Target, a bacterial STAS/SEC14 domain-containing protein: MFHFIDLNYKKNGIFLHGWVDYRTNEQIKEVLDGHFIDMYRTSGCKKMLIDNRKMTGSFSGINDWLGEYFMPKMIKMGLTANAVVLPSDIFSQLAVEDWDEKVSGFVTRNFGSLDEAVNWLKTL

Starting binder, a nanobody (VHH): QVQLVESGGGLVQAGGSLRLSCTASGYTGTFDAMAWYRQAPGKERELVAAISSGGSTNYADSVKGRFTISRDNTKNTVSLQMDSLKPEDTAVYYCNAIYVRRRYGLIYEFWGQGTQVTVSS

In silico complex, binder last:
């Protein structure tokens, strides 16, 4: 089953999206480049929070597409910050290190909890 | 193109030891984390032990003091020394590796095919 958490954040500017259950690479790309991007465009948000805690698959298979096509497209549409909430087992493996790389006008960071991700986005 | 291959599984009596090894091919950099997971029949896959590129380790409570994870970054190899084995350690053990692409922070995750460990009483 596929769930979106789609929040209108005109007051605080955060567009939240959560993934649950398994998806194929093509299903994920179709959602992102279709419904997701339409919802994001109409939201007016410049900050995004992706909740991956309940996803049973992985985005690894689409990462080249994300990096070469989708993320540049989002940044051109005005995205300035992205927080990703990871499953606790994955996050703990990374020893809570800051893995973001700053591109001019854009930052991204991984988190182990929703609250920490939201709090970070509010400081930006 | 990244492939993880496990070895070292098998049948062992309770109280015995096994050493699992996993070698990655198709990637010349250093993985940011390598780990062992296990899955017993009818149960969910669980993290057993992880080790970061800097050597920080993390263990499941059920294996602390009995299992030791180590890695060789120059060979992209991770090992799990399993001592004082118990029947409840019986599972398929999977190697896992994570690479973080600095641009956009994208997480690449790779899994091995698994190796069976069976601990008889």
């Amino acid at each position: 089953m596929f769930h979106f958490i789609d929040l209108n954040y005109k007051k605080n500017g955060i567009f939240l999206h959560g993934w649950v259950d398994y998806r194929t690479n093509e299903q994920i790309k179709e959602v992102l480049d279709g419904h997701f991007i339409d919802m994001y465009r109409t939201s007016g948000c410049k900050k995004m929070l992706i909740d991956n805690r309940k996803m049973t698959g992985s985005f690894s298979g689409i990462n080249d597409w994300l990096g070469e096509y989708f993320m540049p497209k989002m940044i051109k549409m005005g995205l300035t910050a992205n927080a990703v909430v990871l499953p606790s087992d994955i996050f703990s493996q990374l020893a809570v290190e800051d893995w973001d790389e700053k591109v001019s006008g854009f930052v991204t960071r991984n988190f182990g909890s929703l609250d920490e991700a939201v709090n970070w986005l509010k400081t930006l | 193109q990244v492939q993880l291959v496990e070895s070292g599984g098998g049948l062992v009596q309770a109280g015995g030891s096994l050493r699992l090894s996993c070698t990655a091919s198709g990637y010349t950099g250093t993985f940011d984390a390598m780990a062992w997971y296990r899955q017993a029949p009818g149960k969910e896959r669980e993290l057993v032990a992880a080790i970061s590129s800097g050597g920080s380790t993390n263990y499941a409570d059920s294996v602390k003091g009995r299992f030791t994870i180590s890695r060789d970054n120059t060979k992209n190899t991770v090992s799990l020394q399993m001592d004082s084995l118990k029947p409840e350690d019986t599972a398929v053990y999977y190697c896992n590796a994570i690479y973080v692409r600095r641009r956009y922070g994208l997480i690449y995750e790779f899994w091995g095919q698994g190796t069976q460990v069976t601990v008889s009483s």

The nanobody's CDR3 loop lies across the target's helical residues from Ser60 to Ile75 and reaches Leu86, Leu94, Trp99, Glu101 and Phe106. Its framework, CDR1 and CDR2 meet another helical patch, at target Asp89, Ser92 and Gln93. Numbering is sequential along each chain and follows no antibody scheme.

All structures and binding outcomes here are computed predictions, with no measurements behind them. Each design modifies the reference, meaning the best design so far, and its substitutions carry forward only if it becomes the new reference.

## Design 1: Y104L and L106I

In CDR3, Tyr104 rests against target Gly67, Met71, Pro72, Ile75 and Phe106, and Leu106 against target Asn63 and Leu66. What do Y104L and L106I do together?

Result: The modelled interface deteriorates sharply, and the nanobody cannot be placed reliably. Leucine may be too small to replace the aromatic ring, but neither substitution is tested alone.

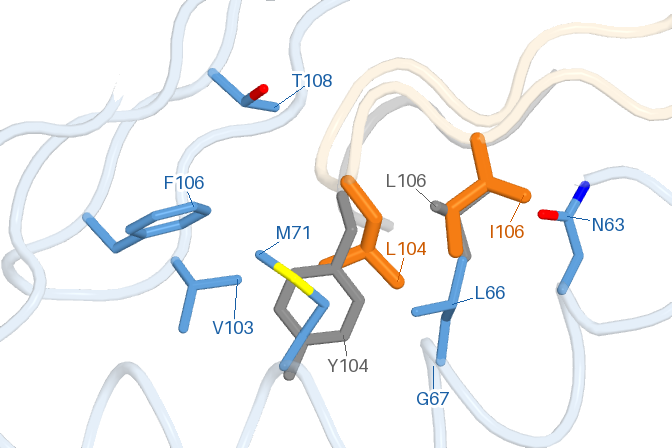
Y104L and L106I laid onto the earlier design's pose, with old side chains gray, new ones orange and target residues, including Asn63, Met71 and Phe106, blue. Here and below, any dashes link polar atoms that lie close in one sampled model; the text goes by what most predictions agree on, which may be fewer bonds.

## Design 2: E109I

Glu109 in CDR3 hydrogen-bonds to target Ser60 through its backbone. How does E109I fare?

Result: It is predicted to improve binding and becomes the reference. Ile109 meets target Ile90, which probably prefers a nonpolar neighbour to a charge. Binder Asn96 and Ile98 gain contacts with target Gln93, while binder Asn58 and Arg103 lose hydrogen bonds.

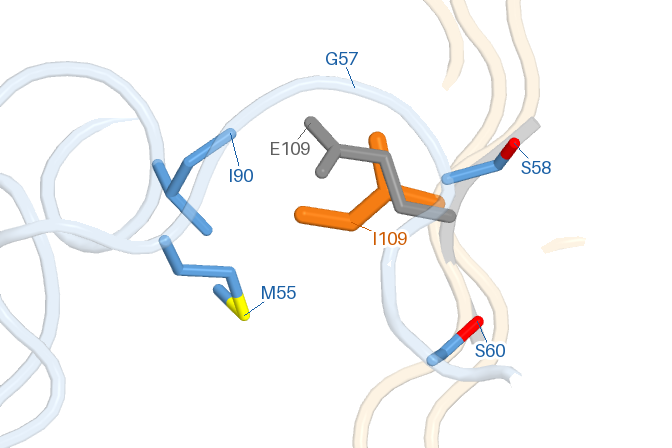
E109I beside target Met55, Ser60 and Ile90.

## Design 3: D32E and I109G

Asp32 in CDR1 touches target Trp99, and binder Ile109 touches target Ile90. What follows from D32E with I109G?

Result: The pair underperforms badly in silico. Glu32 only grazes target Leu94, and Gly109 bonds to target Ser60 through its backbone but leaves Ile90. Either lost contact could contribute, as could glycine's flexibility.

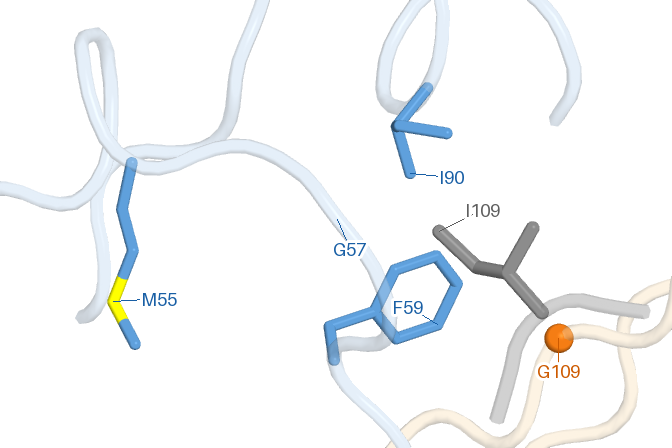
I109G near target Met55, Phe59 and Ile90.

## Design 4: R103N

Arg103 in CDR3 brushes target Glu101 and Val103. Does removing its charge with R103N matter?

Result: Predicted binding is about the same, and the reference stays. Asn103 skims target Glu101, while binder Arg101 gains a salt bridge to target Asp64. The charge at 103 seems dispensable.

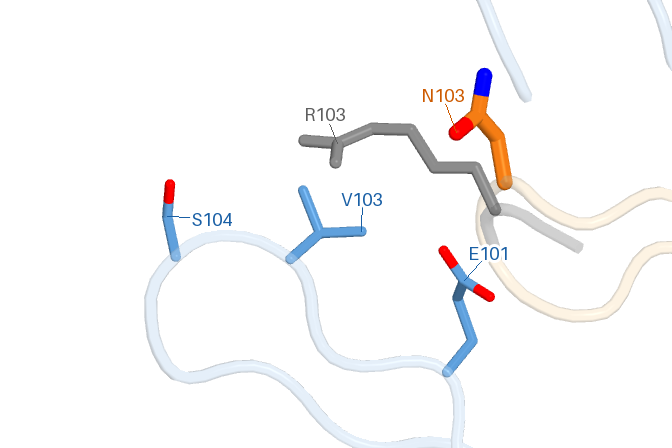
R103N with target Glu101, Val103 and Ser104.

## Design 5: A33S and S52N

Ala33 in CDR1 sits against target Gln93, while Ser52 in CDR2 has no lasting target contact. What is the effect of A33S with S52N?

Result: The modelled interface improves, and both substitutions enter the reference. Ser33 keeps the contact and adds a hydrogen bond to target Gln93, whereas Asn52 finds no steady partner. The new hydroxyl is the likelier cause, though its effect is not isolated.

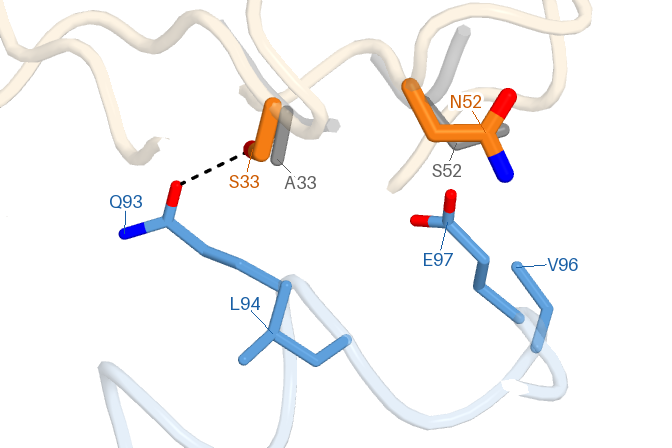
A33S and S52N with target Gln93, Leu94 and Glu97.

## Design 6: Y104T and G105F

Binder Tyr104 covers the patch around target Met71, and neighbouring Gly105 lightly touches target Trp99, Thr108 and Asn110. What happens with Y104T and G105F?

Result: They are predicted to impair binding severely, leaving no dependable model of the complex. As in Design 1, losing Tyr104 is a plausible cause, although the bulky Phe105 may also interfere.

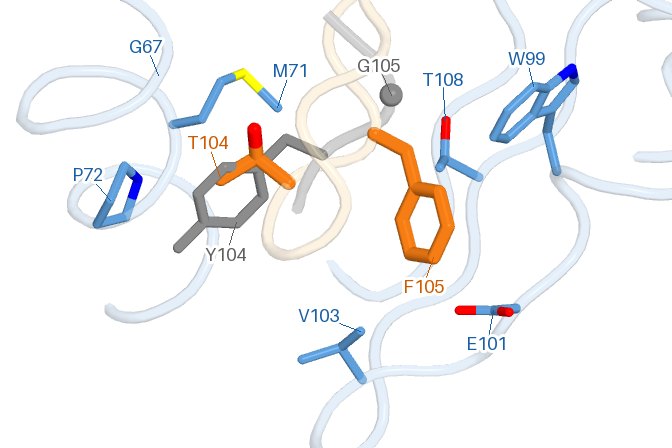
Y104T and G105F near target Met71, Pro72 and Trp99.

## Design 7: I107L

Ile107 in CDR3 contacts target Leu86, and its backbone bonds to target Asn63. How does the isomer swap I107L compare?

Result: It performs comparably in silico and is not kept. Leu107 retains both interactions and also reaches target Leu94, suggesting that either aliphatic shape fits.

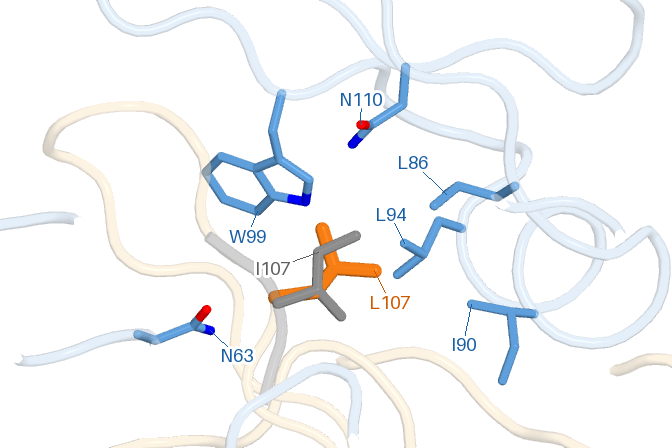
I107L among target Asn63, Leu86 and Leu94.

## Design 8: L106Q and I107S

Binder Leu106 lies against target Asn63 and Leu66, and binder Ile107 against target Leu86. What comes of making both polar with L106Q and I107S?

Result: The modelled interface deteriorates. Gln106 hydrogen-bonds to the backbone of target Asn63, but the Leu66 and Leu86 contacts vanish, and binder Leu47 leaves target Gln93. The added bond apparently cannot repay the lost hydrophobic contact.

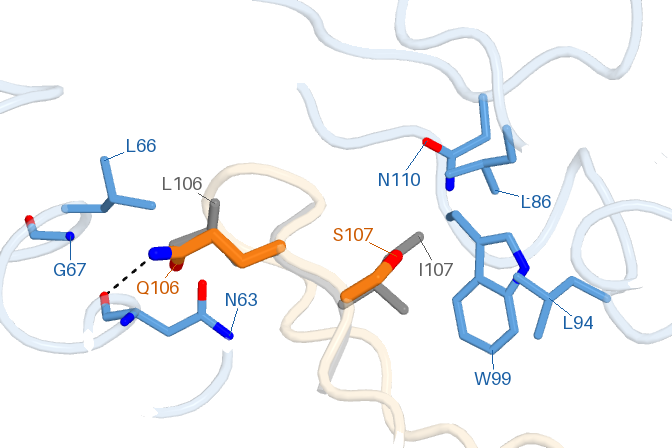
L106Q and I107S with target Asn63, Leu66 and Leu86.

## Design 9: I109E

Binder Ile109 touches target Ile90 and makes a backbone hydrogen bond to target Ser60. What does the reversion I109E do?

Result: It underperforms in silico. The backbone bond survives, but the Ile90 contact goes, as does the bond from binder Asn96 to target Gln93. This mirrors Design 2 and supports a nonpolar preference here.

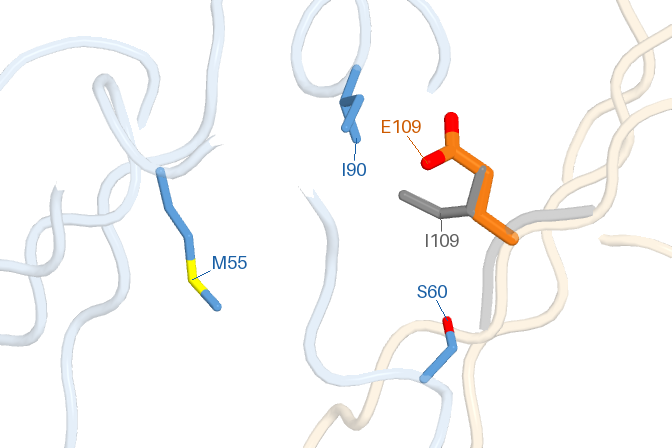
I109E beside target Met55, Ser60 and Ile90.

## Design 10: G105L

Gly105 in CDR3 makes only glancing contact with target Trp99, Thr108 and Asn110. How does G105L fare?

Result: It outperforms the reference in silico and replaces it. Leu105 nestles against target Trp99, Asp100, Glu101 and Thr108, probably filling space that glycine leaves empty.

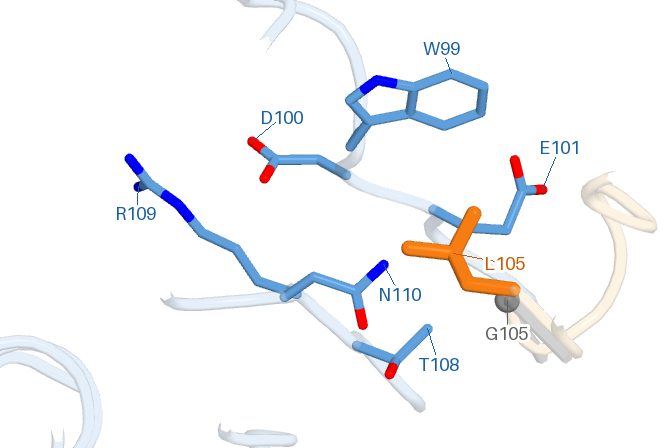
G105L with target Trp99, Asp100, Glu101 and Thr108.

## Design 11: I98S

Ile98 in CDR3 leans on target Ile90, Gln93 and Leu94. What is expected of I98S?

Result: It is predicted to impair binding. Ser98 scarcely reaches target Leu94, and binder Asn96 loses its bond to target Gln93. Serine seems too small and polar for this largely hydrophobic helical surface.

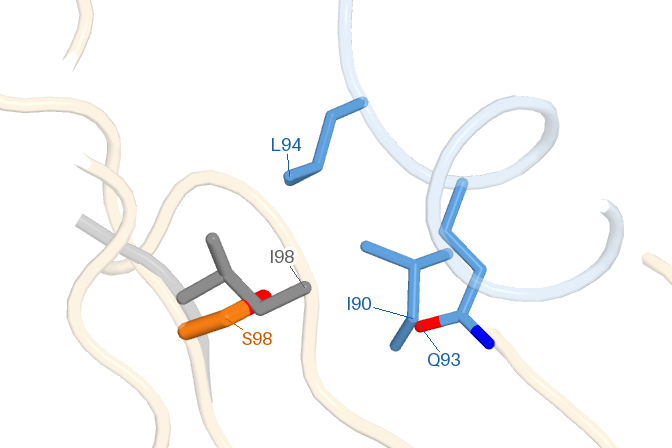
I98S facing target Ile90, Gln93 and Leu94.

## Design 12: L105W

Binder Leu105 contacts target Trp99, Asp100, Glu101 and Thr108. What does enlarging it with L105W do?

Result: The modelled interface deteriorates. Trp105 keeps target Trp99 and Thr108 and adds Asp98, bonding to its backbone, but gives up Asp100 and Glu101. The rigid ring may fit this space less well than leucine.

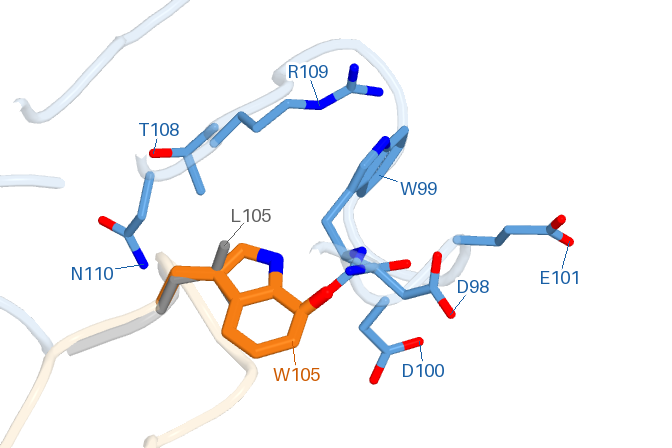
L105W near target Asp98, Trp99 and Thr108.

## Design 13: R102L

Arg102 in CDR3 forms salt bridges with target Asp98 and Glu101 and bonds to the backbone of target Asp100. How does R102L compare?

Result: This design underperforms in silico. Leu102 trades those interactions for contact with target Trp99. The acidic surroundings probably favor a positive charge.

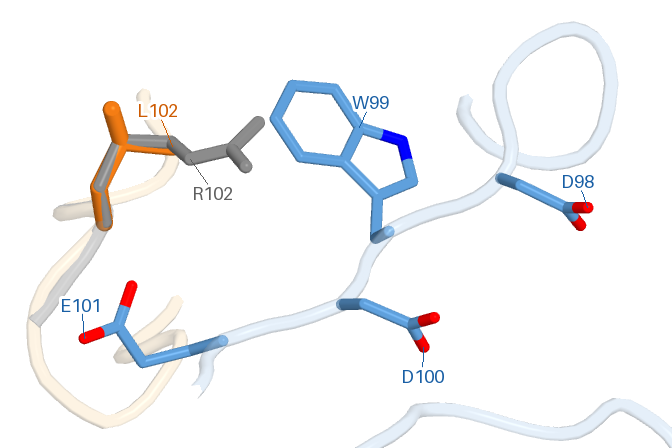
R102L among target Asp98, Trp99, Asp100 and Glu101.

## Design 14: I107H

Binder Ile107 now touches target Leu86 and Leu94, with its backbone bonded to target Asn63. What follows from I107H?

Result: Histidine is predicted to impair binding. It adds a backbone bond to target Ser60 and keeps Asn63 and Leu86, but loses Leu94. A polar ring likely suits these leucines poorly.

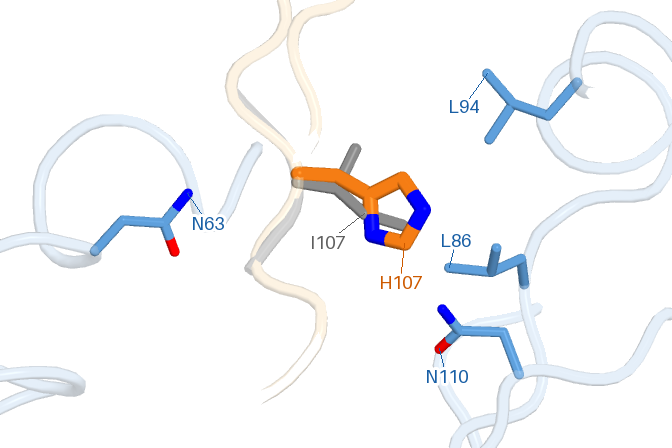
I107H with target Asn63, Leu86 and Leu94.

## Design 15: I107F

With binder Ile107 against the same target leucines, what does the nonpolar ring of I107F do?

Result: The modelled interface deteriorates, although Phe107 keeps the old contacts and adds target Ser60 and Asn110. The contacts do not explain this, but the ring may be too bulky.

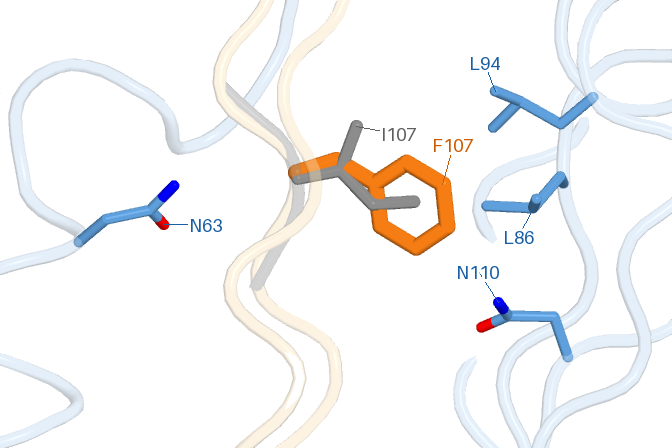
I107F beside target Leu86, Leu94 and Asn110.

## Design 16: R103K

Binder Arg103 now rests against target Val103. Does R103K, which preserves the charge, change anything?

Result: The modelled interface holds steady, and the reference stays. Lys103 makes the same contact. Together with Design 4, this suggests a tolerant position.

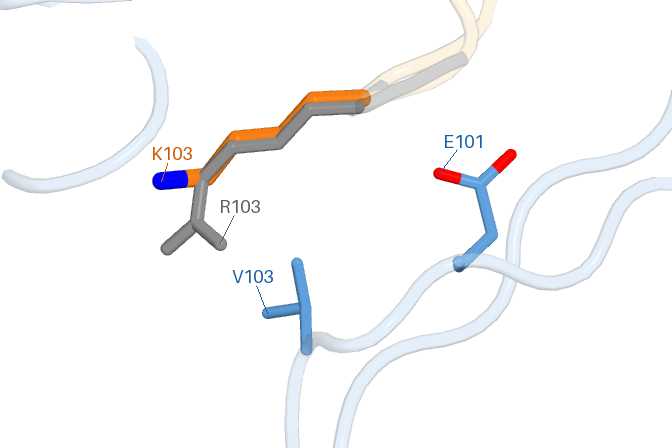
R103K near target Glu101 and Val103.

## Design 17: I107L

Binder Ile107 contacts target Asn63, Leu86 and Leu94. How does I107L fare now that the binder carries Leu105?

Result: Predicted binding is again essentially unchanged, so isoleucine remains. Leu107 keeps those contacts and adds a backbone bond to target Ser60. Size and aliphatic character seem to matter more than branching.

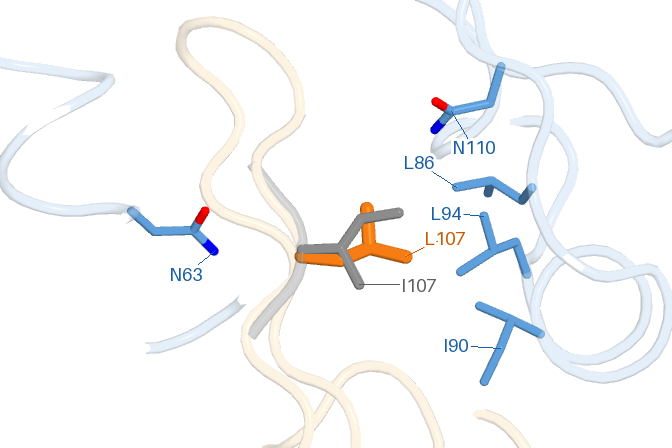
I107L with target Asn63, Leu86, Ile90 and Leu94.

## Design 18: A50Y

Ala50 in CDR2 touches target Gln93. What is the effect of A50Y?

Result: It roughly matches the reference in silico and is not kept. Tyr50 touches target Ser92 and Gln93 and bonds to the Ser92 backbone. Binder Arg102 gains a salt bridge to target Glu97, but binder Asn96 loses its bond to Gln93, so gains and losses may cancel.

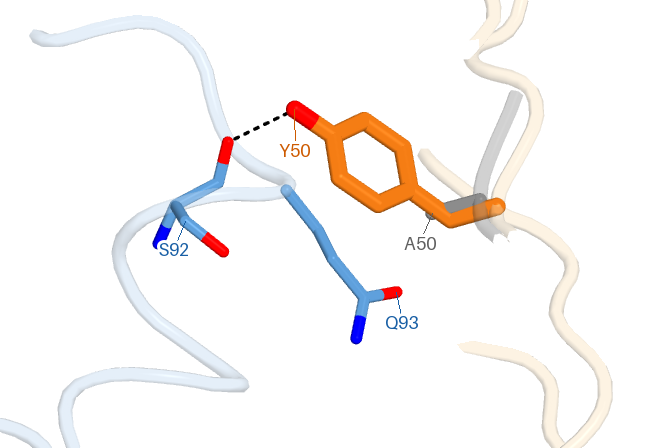
A50Y beside target Ser92 and Gln93.

## The final design

The best overall is Design 10, which carries A33S, S52N, G105L and E109I. It far outperforms the starting nanobody in silico, and its interface is modelled with confidence.

Final sequence: QVQLVESGGGLVQAGGSLRLSCTASGYTGTFDSMAWYRQAPGKERELVAAINSGGSTNYADSVKGRFTISRDNTKNTVSLQMDSLKPEDTAVYYCNAIYVRRRYLLIYIFWGQGTQVTVSS

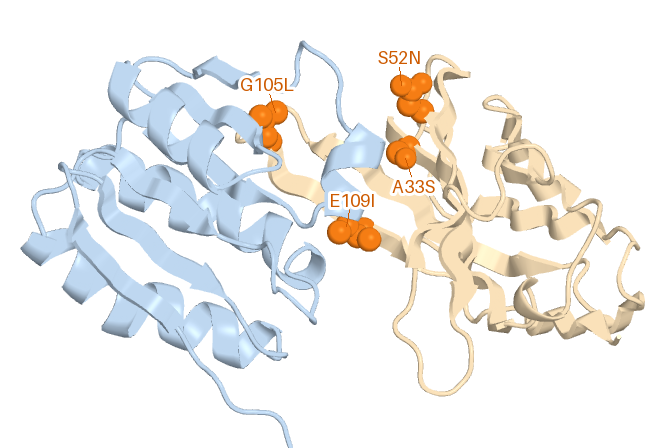
The whole final complex, with the target pale blue, the binder pale orange and side chains that differ from the start as orange spheres.

## What this target wants

The predictions favor a largely hydrophobic CDR3 with medium-sized aliphatic side chains: Ile98 and Ile109 against target Ile90, Leu105 against target Trp99 and Thr108, and isoleucine or leucine at 107 against target Leu86 and Leu94. Binder Tyr104 and Leu106 also appear worth keeping, although they are changed only in paired substitutions.

Among polar contacts, the models favor binder Arg102 facing target Asp98 and Glu101, and they place hydrogen bonds from binder Ser33, Tyr37 and Asn96 on target Gln93. Binder positions 50 and 103 tolerate the substitutions tried.

The predictions argue against rings at binder position 107, tryptophan in place of Leu105, serine at 98, glutamate at 109 and leucine at 102. In these models, an extra hydrogen bond does not make up for a side chain of unsuitable size or polarity.